Client: My target is a SnoaL-like domain-containing protein from Actinomycetes: MTTAVETTLAHFNAWTGGDFEEALRHVSPDVVCDTPNGTLTGPEAYRGFMGPFAASLRSSKLLAAFGDDHQALIMYDAETALVADAPGAELHTVRDGLITSIKIIFDRQPFVEARRS

The starting minibinder is: MRRRRLERLRREIRRAMERLAEMAERGEPREAFERELSRLEALALEYLELRDDLEEAYAEIAAFFAAIPFSAPGFPSVETSEFMRRIERRVRRR

Here is the predicted structure of the unmutated complex.
């Protein structure tokens, strides 16, 4: 039996390592992703939201990971070509080895400023 | 002249992305959004043609695209996914 943290870390390591297709293998076709900008449903909407960020990464560092059999909570630092300090936190719900729910928290303001510069 | 073109393209890409964010916030019709995405795709491909380091250029384009859904509500993520996959395939063909 794979714990939720194991699934979440496999997903994290894949997208931060440049393999978003592998990351999606850990994601349920029914996934719901809550973001500061609204709710996304399904892997393609999630890819459109998270894929560009993943492709833009220059570096990342996992700061913490906690969880039980059903949920995992991670926090990380990240740097992209446009945003030097882009930390995030994610709460995942995992069922049958697949992420079914993602809640992402991050500060939008650096991205607003990067868009305008 | 190559440096000037690259600078102009960066400005045009940034402007197109700001327009997409504004259109998403206003709830513009999908047809209008798709037209602006097509224009942005053409700009991105031209940018890639002028750059020597395609991986870095792609990361720069991706960073621009990440800034929109991370900063503006209502962005059509599915259409963005298809667009980025088309750009990625172009980078890999070379």

How does it sit?

Consultant: Its third helix lies across target Pro52, Phe53 and Leu82, reaching Phe49 and Phe111. Its fourth follows target Glu44 to Gly48, and its first meets target Arg115. All structures and binding effects here are computed, not measured. Each trial is compared with the best design so far, the reference.

Client: What about the replacement F70H? Binder Phe70 nestles among target Phe49, Phe53, Phe106 and Phe111, its backbone hydrogen-bonded to Asn37.

Consultant: It is predicted to destabilize the complex greatly. Histidine lies against target Gly48 and Phe49, leaving the other three rings, which suggests a lost anchor.

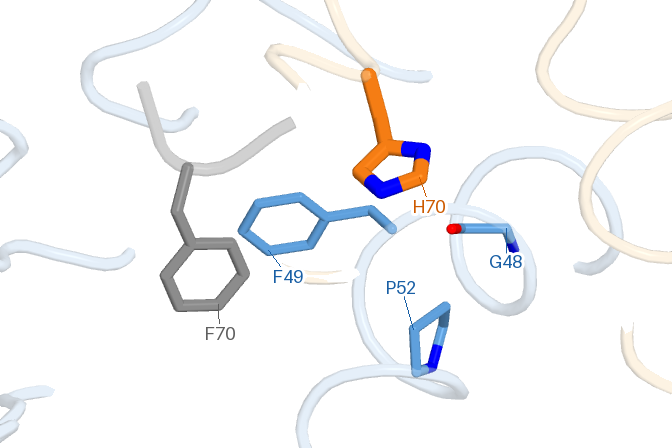
F70H near target Gly48, Phe49 and Pro52, old binder overlaid on the new pose (old side chain gray, new orange, target blue). In every panel, a dashed line is a polar contact in that particular model; the text counts only contacts that most of the models share.

Client: And G74F? This binder loop glycine grazes target Asn37.

Consultant: That is predicted to destabilize the complex. The ring finds no lasting partner, and the loop may need glycine's flexibility.

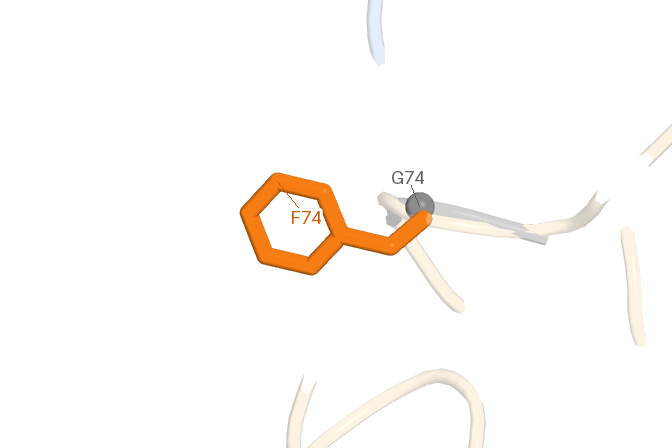
G74F, with no target residue close enough to draw.

Client: P73Y? Binder Pro73 just brushes target Asn37 and Arg108.

Consultant: Strong destabilization is predicted. The variant cannot be placed reliably, so contacts offer no explanation.

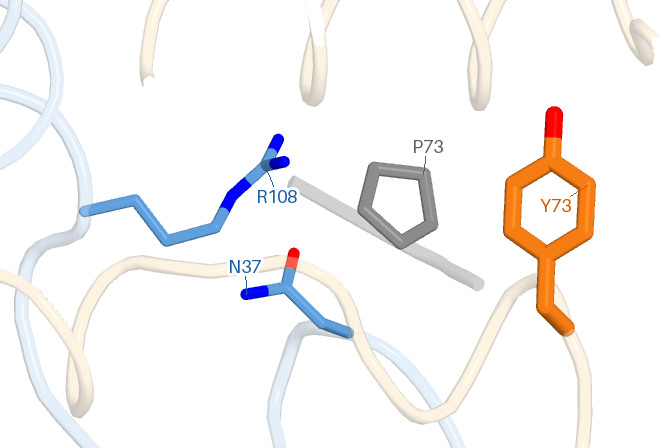
P73Y overlaid on the reference pose, near target Asn37 and Arg108.

Client: What of F70I, S71Y and T80H together? Binder Phe70 occupies the phenylalanine cluster, Ser71 meets target Phe111, Val112 and Arg115, and Thr80 skims target Gly48 and Pro52.

Consultant: They are predicted to destabilize the complex. Isoleucine shifts toward target Gly38 and Leu40, tyrosine has no steady contact, and histidine remains peripheral. Leaving most of the cluster may contribute.

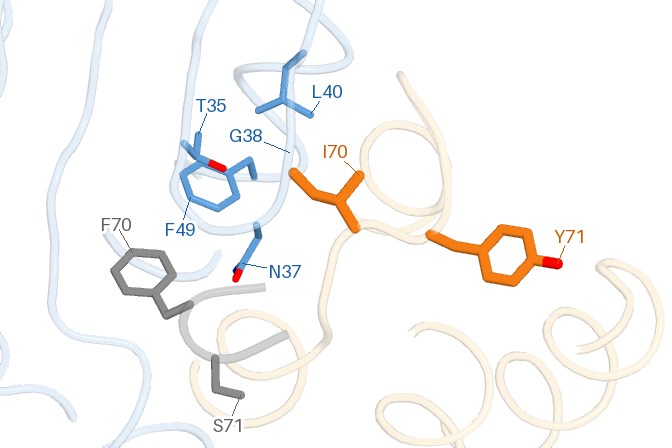
F70I and S71Y near target Asn37, Leu40 and Phe49, old binder overlaid on the new pose.

Client: P69A? Binder Pro69 rests on target Phe49, with a backbone hydrogen bond to Asn37.

Consultant: This is predicted to stabilize the complex greatly, and becomes the reference. Alanine keeps both contacts, while binder Ala67 reaches target Phe111 and binder Ile68 reaches target Arg115. Removing proline probably lets the helix settle better.

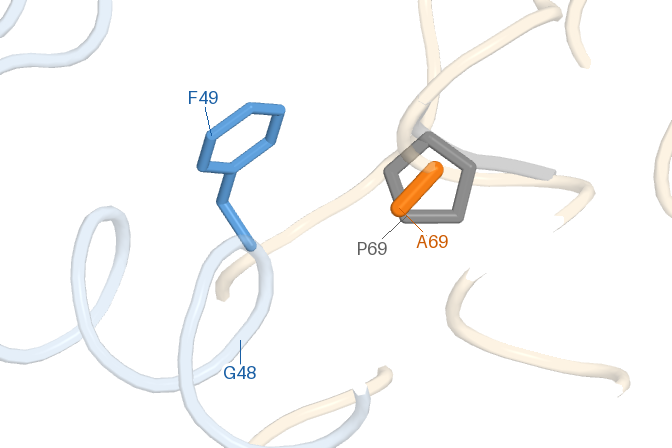
P69A beside target Gly48 and Phe49.

Client: And F70H on this reference, where binder Phe70 still touches all four rings?

Consultant: Predicted stability is about unchanged, so it is not kept. Histidine now holds the whole cluster and the bond to target Asn37. Binder Ala69 apparently makes this position more tolerant.

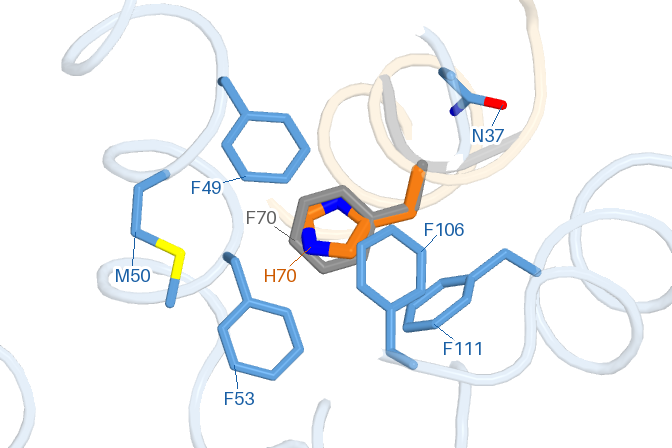
F70H among target Phe49, Phe53, Phe106 and Phe111.

Client: How about A67L, S77T and S81A? Binder Ala67 touches target Phe111, Ser77 lies on target Ala45 and Gly48, and Ser81 hydrogen-bonds to target Glu44 and Arg47.

Consultant: The prediction hardly moves, and the reference stays. Leucine adds packing and threonine bonds to target Ala45's backbone, but alanine loses both hydrogen bonds. Gains and losses may cancel.

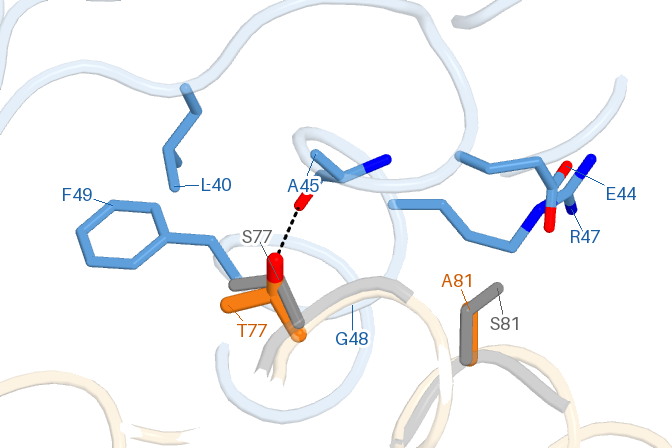
S77T and S81A near target Glu44, Ala45 and Arg47.

Client: M17I, A67E and F70H? Binder Met17 has no steady target contact, Ala67 meets target Phe111, and Phe70 fills the cluster.

Consultant: Together they are predicted to stabilize the complex, and all three enter the reference. Glutamate lies against target Leu82, Ala114 and Arg115, histidine keeps the cluster, and isoleucine stays off the interface. Glutamate's longer reach may help, but no trial isolates it.

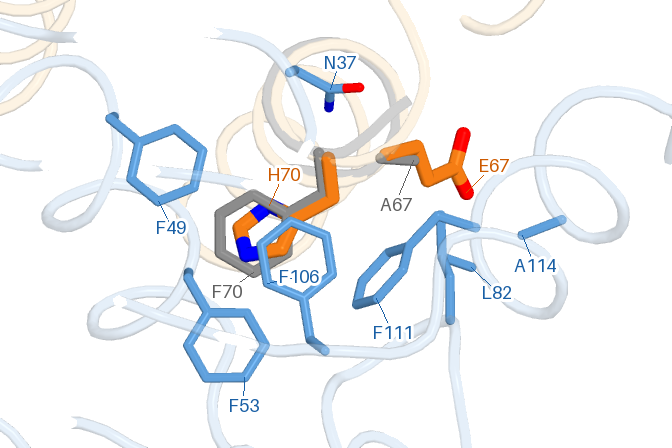
F70H and A67E with target Phe49, Leu82, Phe111 and Ala114.

Client: A63V? Binder Ala63 sits against target Leu82.

Consultant: It is predicted to destabilize the complex severely. Valine adds contact with target Ser56, but its branched side chain probably crowds this spot and suits a helix less well.

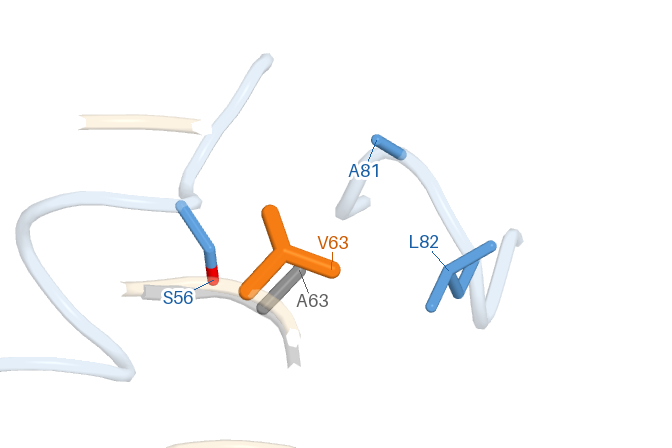
A63V beside target Ser56, Ala81 and Leu82.

Client: Binder Phe64 also leans on target Leu82. What does F64Q do?

Consultant: Destabilization is predicted. Glutamine scarcely reaches that leucine, so the loss of hydrophobic packing is a likely cause.

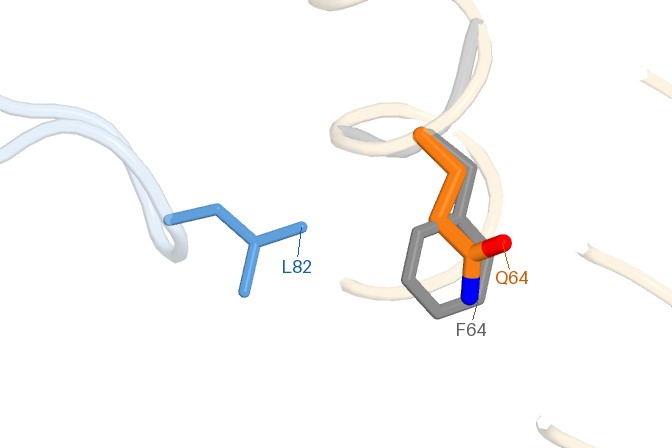
F64Q beside target Leu82.

Client: A59R, A62M and S77T? Binder Ala59 grazes target Ala55, Ser56 and Ala81, Ala62 contacts target Pro52, Ala55 and Ser56, and Ser77 meets target Ala45 and Gly48.

Consultant: They are predicted to leave stability much the same, and are not kept. Arginine and threonine bond to the backbones of target Leu57 and Ala45, while methionine keeps alanine's partners. Losses elsewhere, including binder Ala69 against target Phe49, may offset the gains.

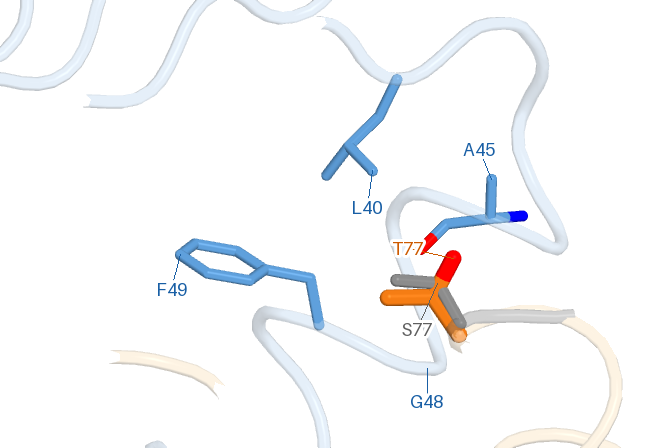
S77T near target Leu40, Ala45, Gly48 and Phe49.

Client: A72L, in the loop? Binder Ala72 only skims target Asn37 and Arg115.

Consultant: No real change is predicted, so alanine stays. Leucine rests on target Arg115, perhaps too exposed to add much.

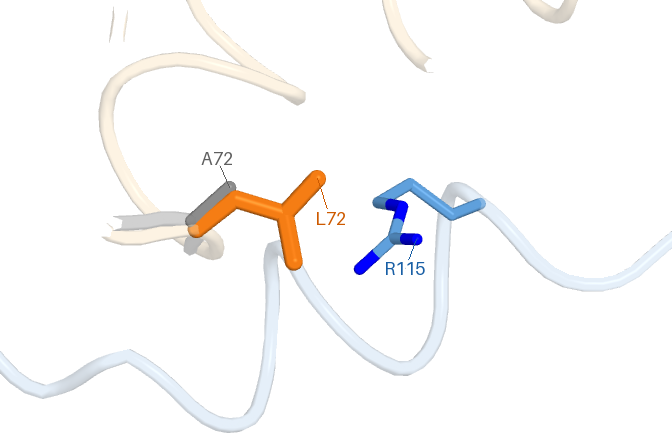
A72L beside target Arg115.

Client: S81D? Binder Ser81 hydrogen-bonds to target Glu44 and Arg47.

Consultant: This replacement is predicted to destabilize the complex. Aspartate gains a salt bridge to target Arg47, but binder Arg85 loses its bridge to target Glu44. That glutamate probably repels the added negative charge.

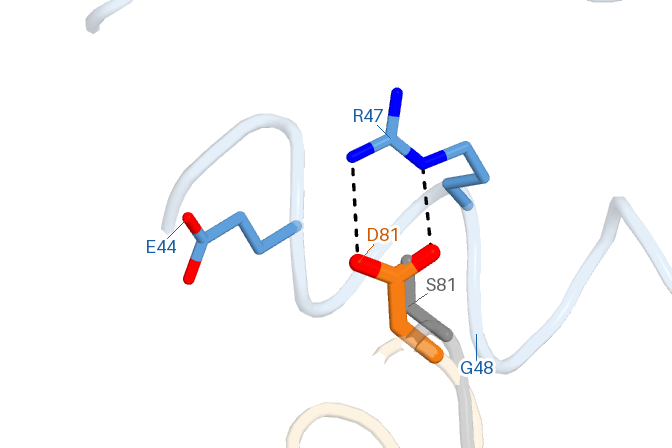
S81D near target Glu44, Arg47 and Gly48.

Client: And T80R, where binder Thr80 lies on target Gly48?

Consultant: A large destabilization is predicted. Arginine hydrogen-bonds to that glycine's backbone, while binder Ser77 stops packing there and forms new hydrogen bonds. The bulk may disturb the close fit between helices.

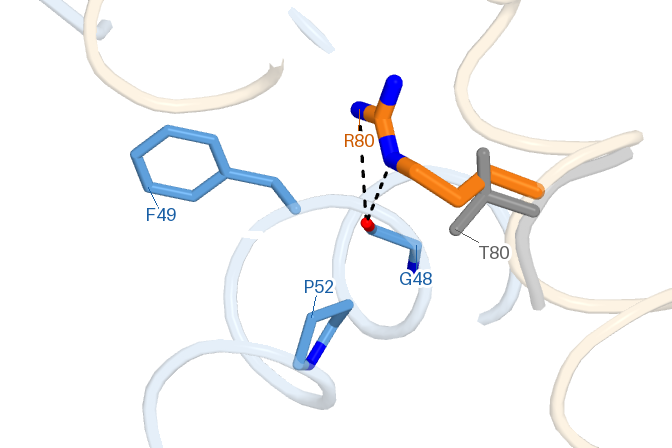
T80R near target Gly48, Phe49 and Pro52.

Client: What about A62M alone? Binder Ala62 touches target Pro52, Ala55 and Ser56.

Consultant: It is predicted to be about neutral, leaving the reference in place. Methionine gives up target Ser56 while binder Met84 gains target Gly51 and Pro52, possibly an even trade.

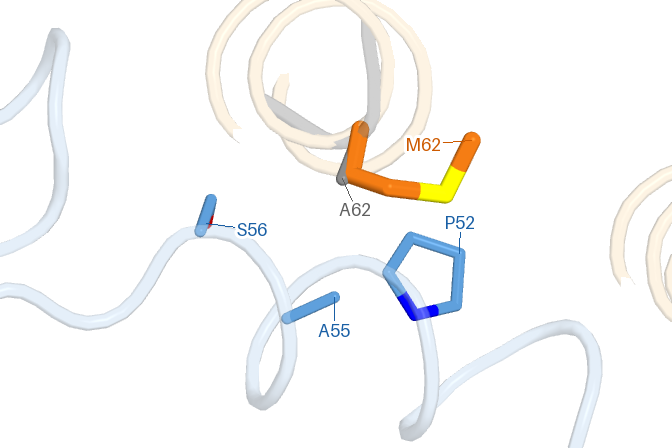
A62M beside target Pro52, Ala55 and Ser56.

Client: A59R, F75I and S77T? Binder Ala59 lightly meets the patch around target Ser56, Phe75 grazes target Gly48, and Ser77 rests on target Ala45 and Gly48.

Consultant: The set is predicted to destabilize the complex. Arginine again bonds to target Leu57, threonine keeps serine's partners, and isoleucine loses touch. Suspicion falls on F75I, since the others were tolerated earlier, though in different company.

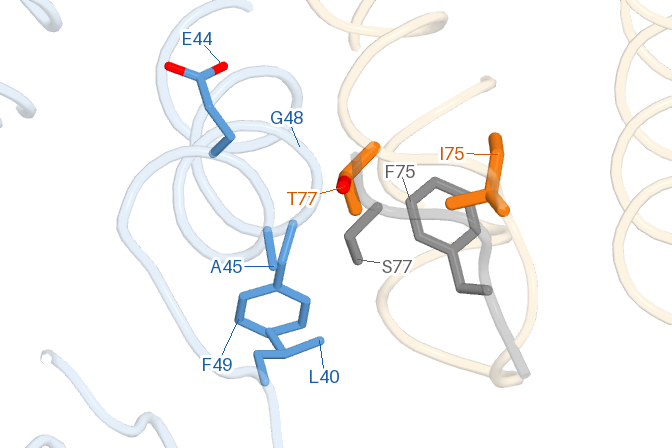
S77T and F75I near target Ala45, Gly48 and Phe49.

Client: E67W, S71Y and V78R? Binder Glu67 touches target Leu82, Ala114 and Arg115, Ser71 meets target Phe111, Val112 and Arg115, and Val78 sits on target Glu44 and Ala45.

Consultant: These are predicted to destabilize the complex sharply. Both new rings contact target Arg115, which loses binder Glu18 and Ile68, and the new arginine finds no steady partner. Crowding and lost valine packing are both plausible, but cannot be separated.

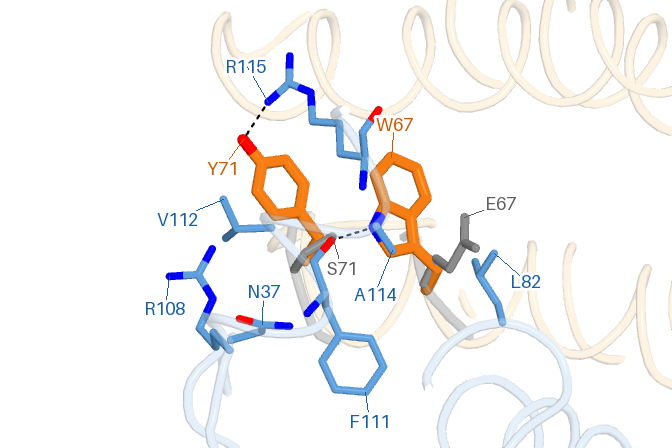
E67W and S71Y near target Leu82, Phe111, Val112 and Arg115.

Client: Which design comes out best overall?

Consultant: The predictions favor the one carrying M17I, A67E, P69A and F70H: MRRRRLERLRREIRRAIERLAEMAERGEPREAFERELSRLEALALEYLELRDDLEEAYAEIAAFFAEIAHSAPGFPSVETSEFMRRIERRVRRR

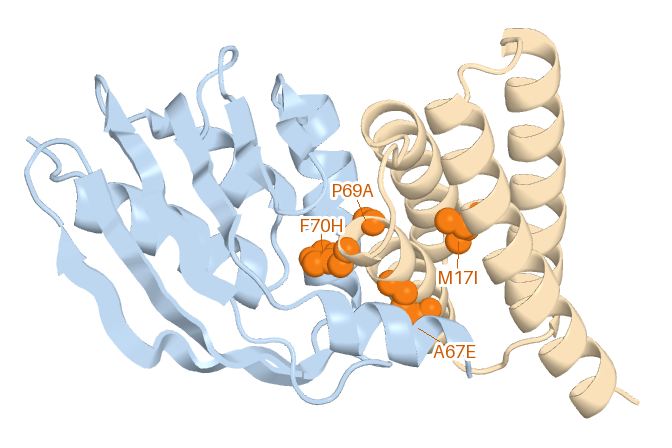
The final complex, target pale blue and binder pale orange, with changed side chains as orange spheres.

Client: So what does this target want from a binder?

Consultant: The predictions favor an aromatic ring at binder position 70, seated among the target's four phenylalanines, with backbone hydrogen bonds to target Asn37. Alanine instead of proline at binder 69 gives the clearest gain, and histidine at 70 is tolerated only alongside it.

Around target Leu82, they favor a small binder Ala63 and a hydrophobic Phe64. Binder Glu18, Glu67 and Ser71 engage target Arg115, though their separate contributions are unknown. Along target Glu44 to Gly48, compact uncharged residues suit binder positions 77, 80 and 81.

They disfavor valine at binder 63, arginine at 80, aspartate at 81, and aromatic replacements for the loop's Pro73 and Gly74. Both combinations containing S71Y also fare poorly. Extra contacts alone often bring no predicted benefit, so preserving the close fit appears to matter more than adding bulk.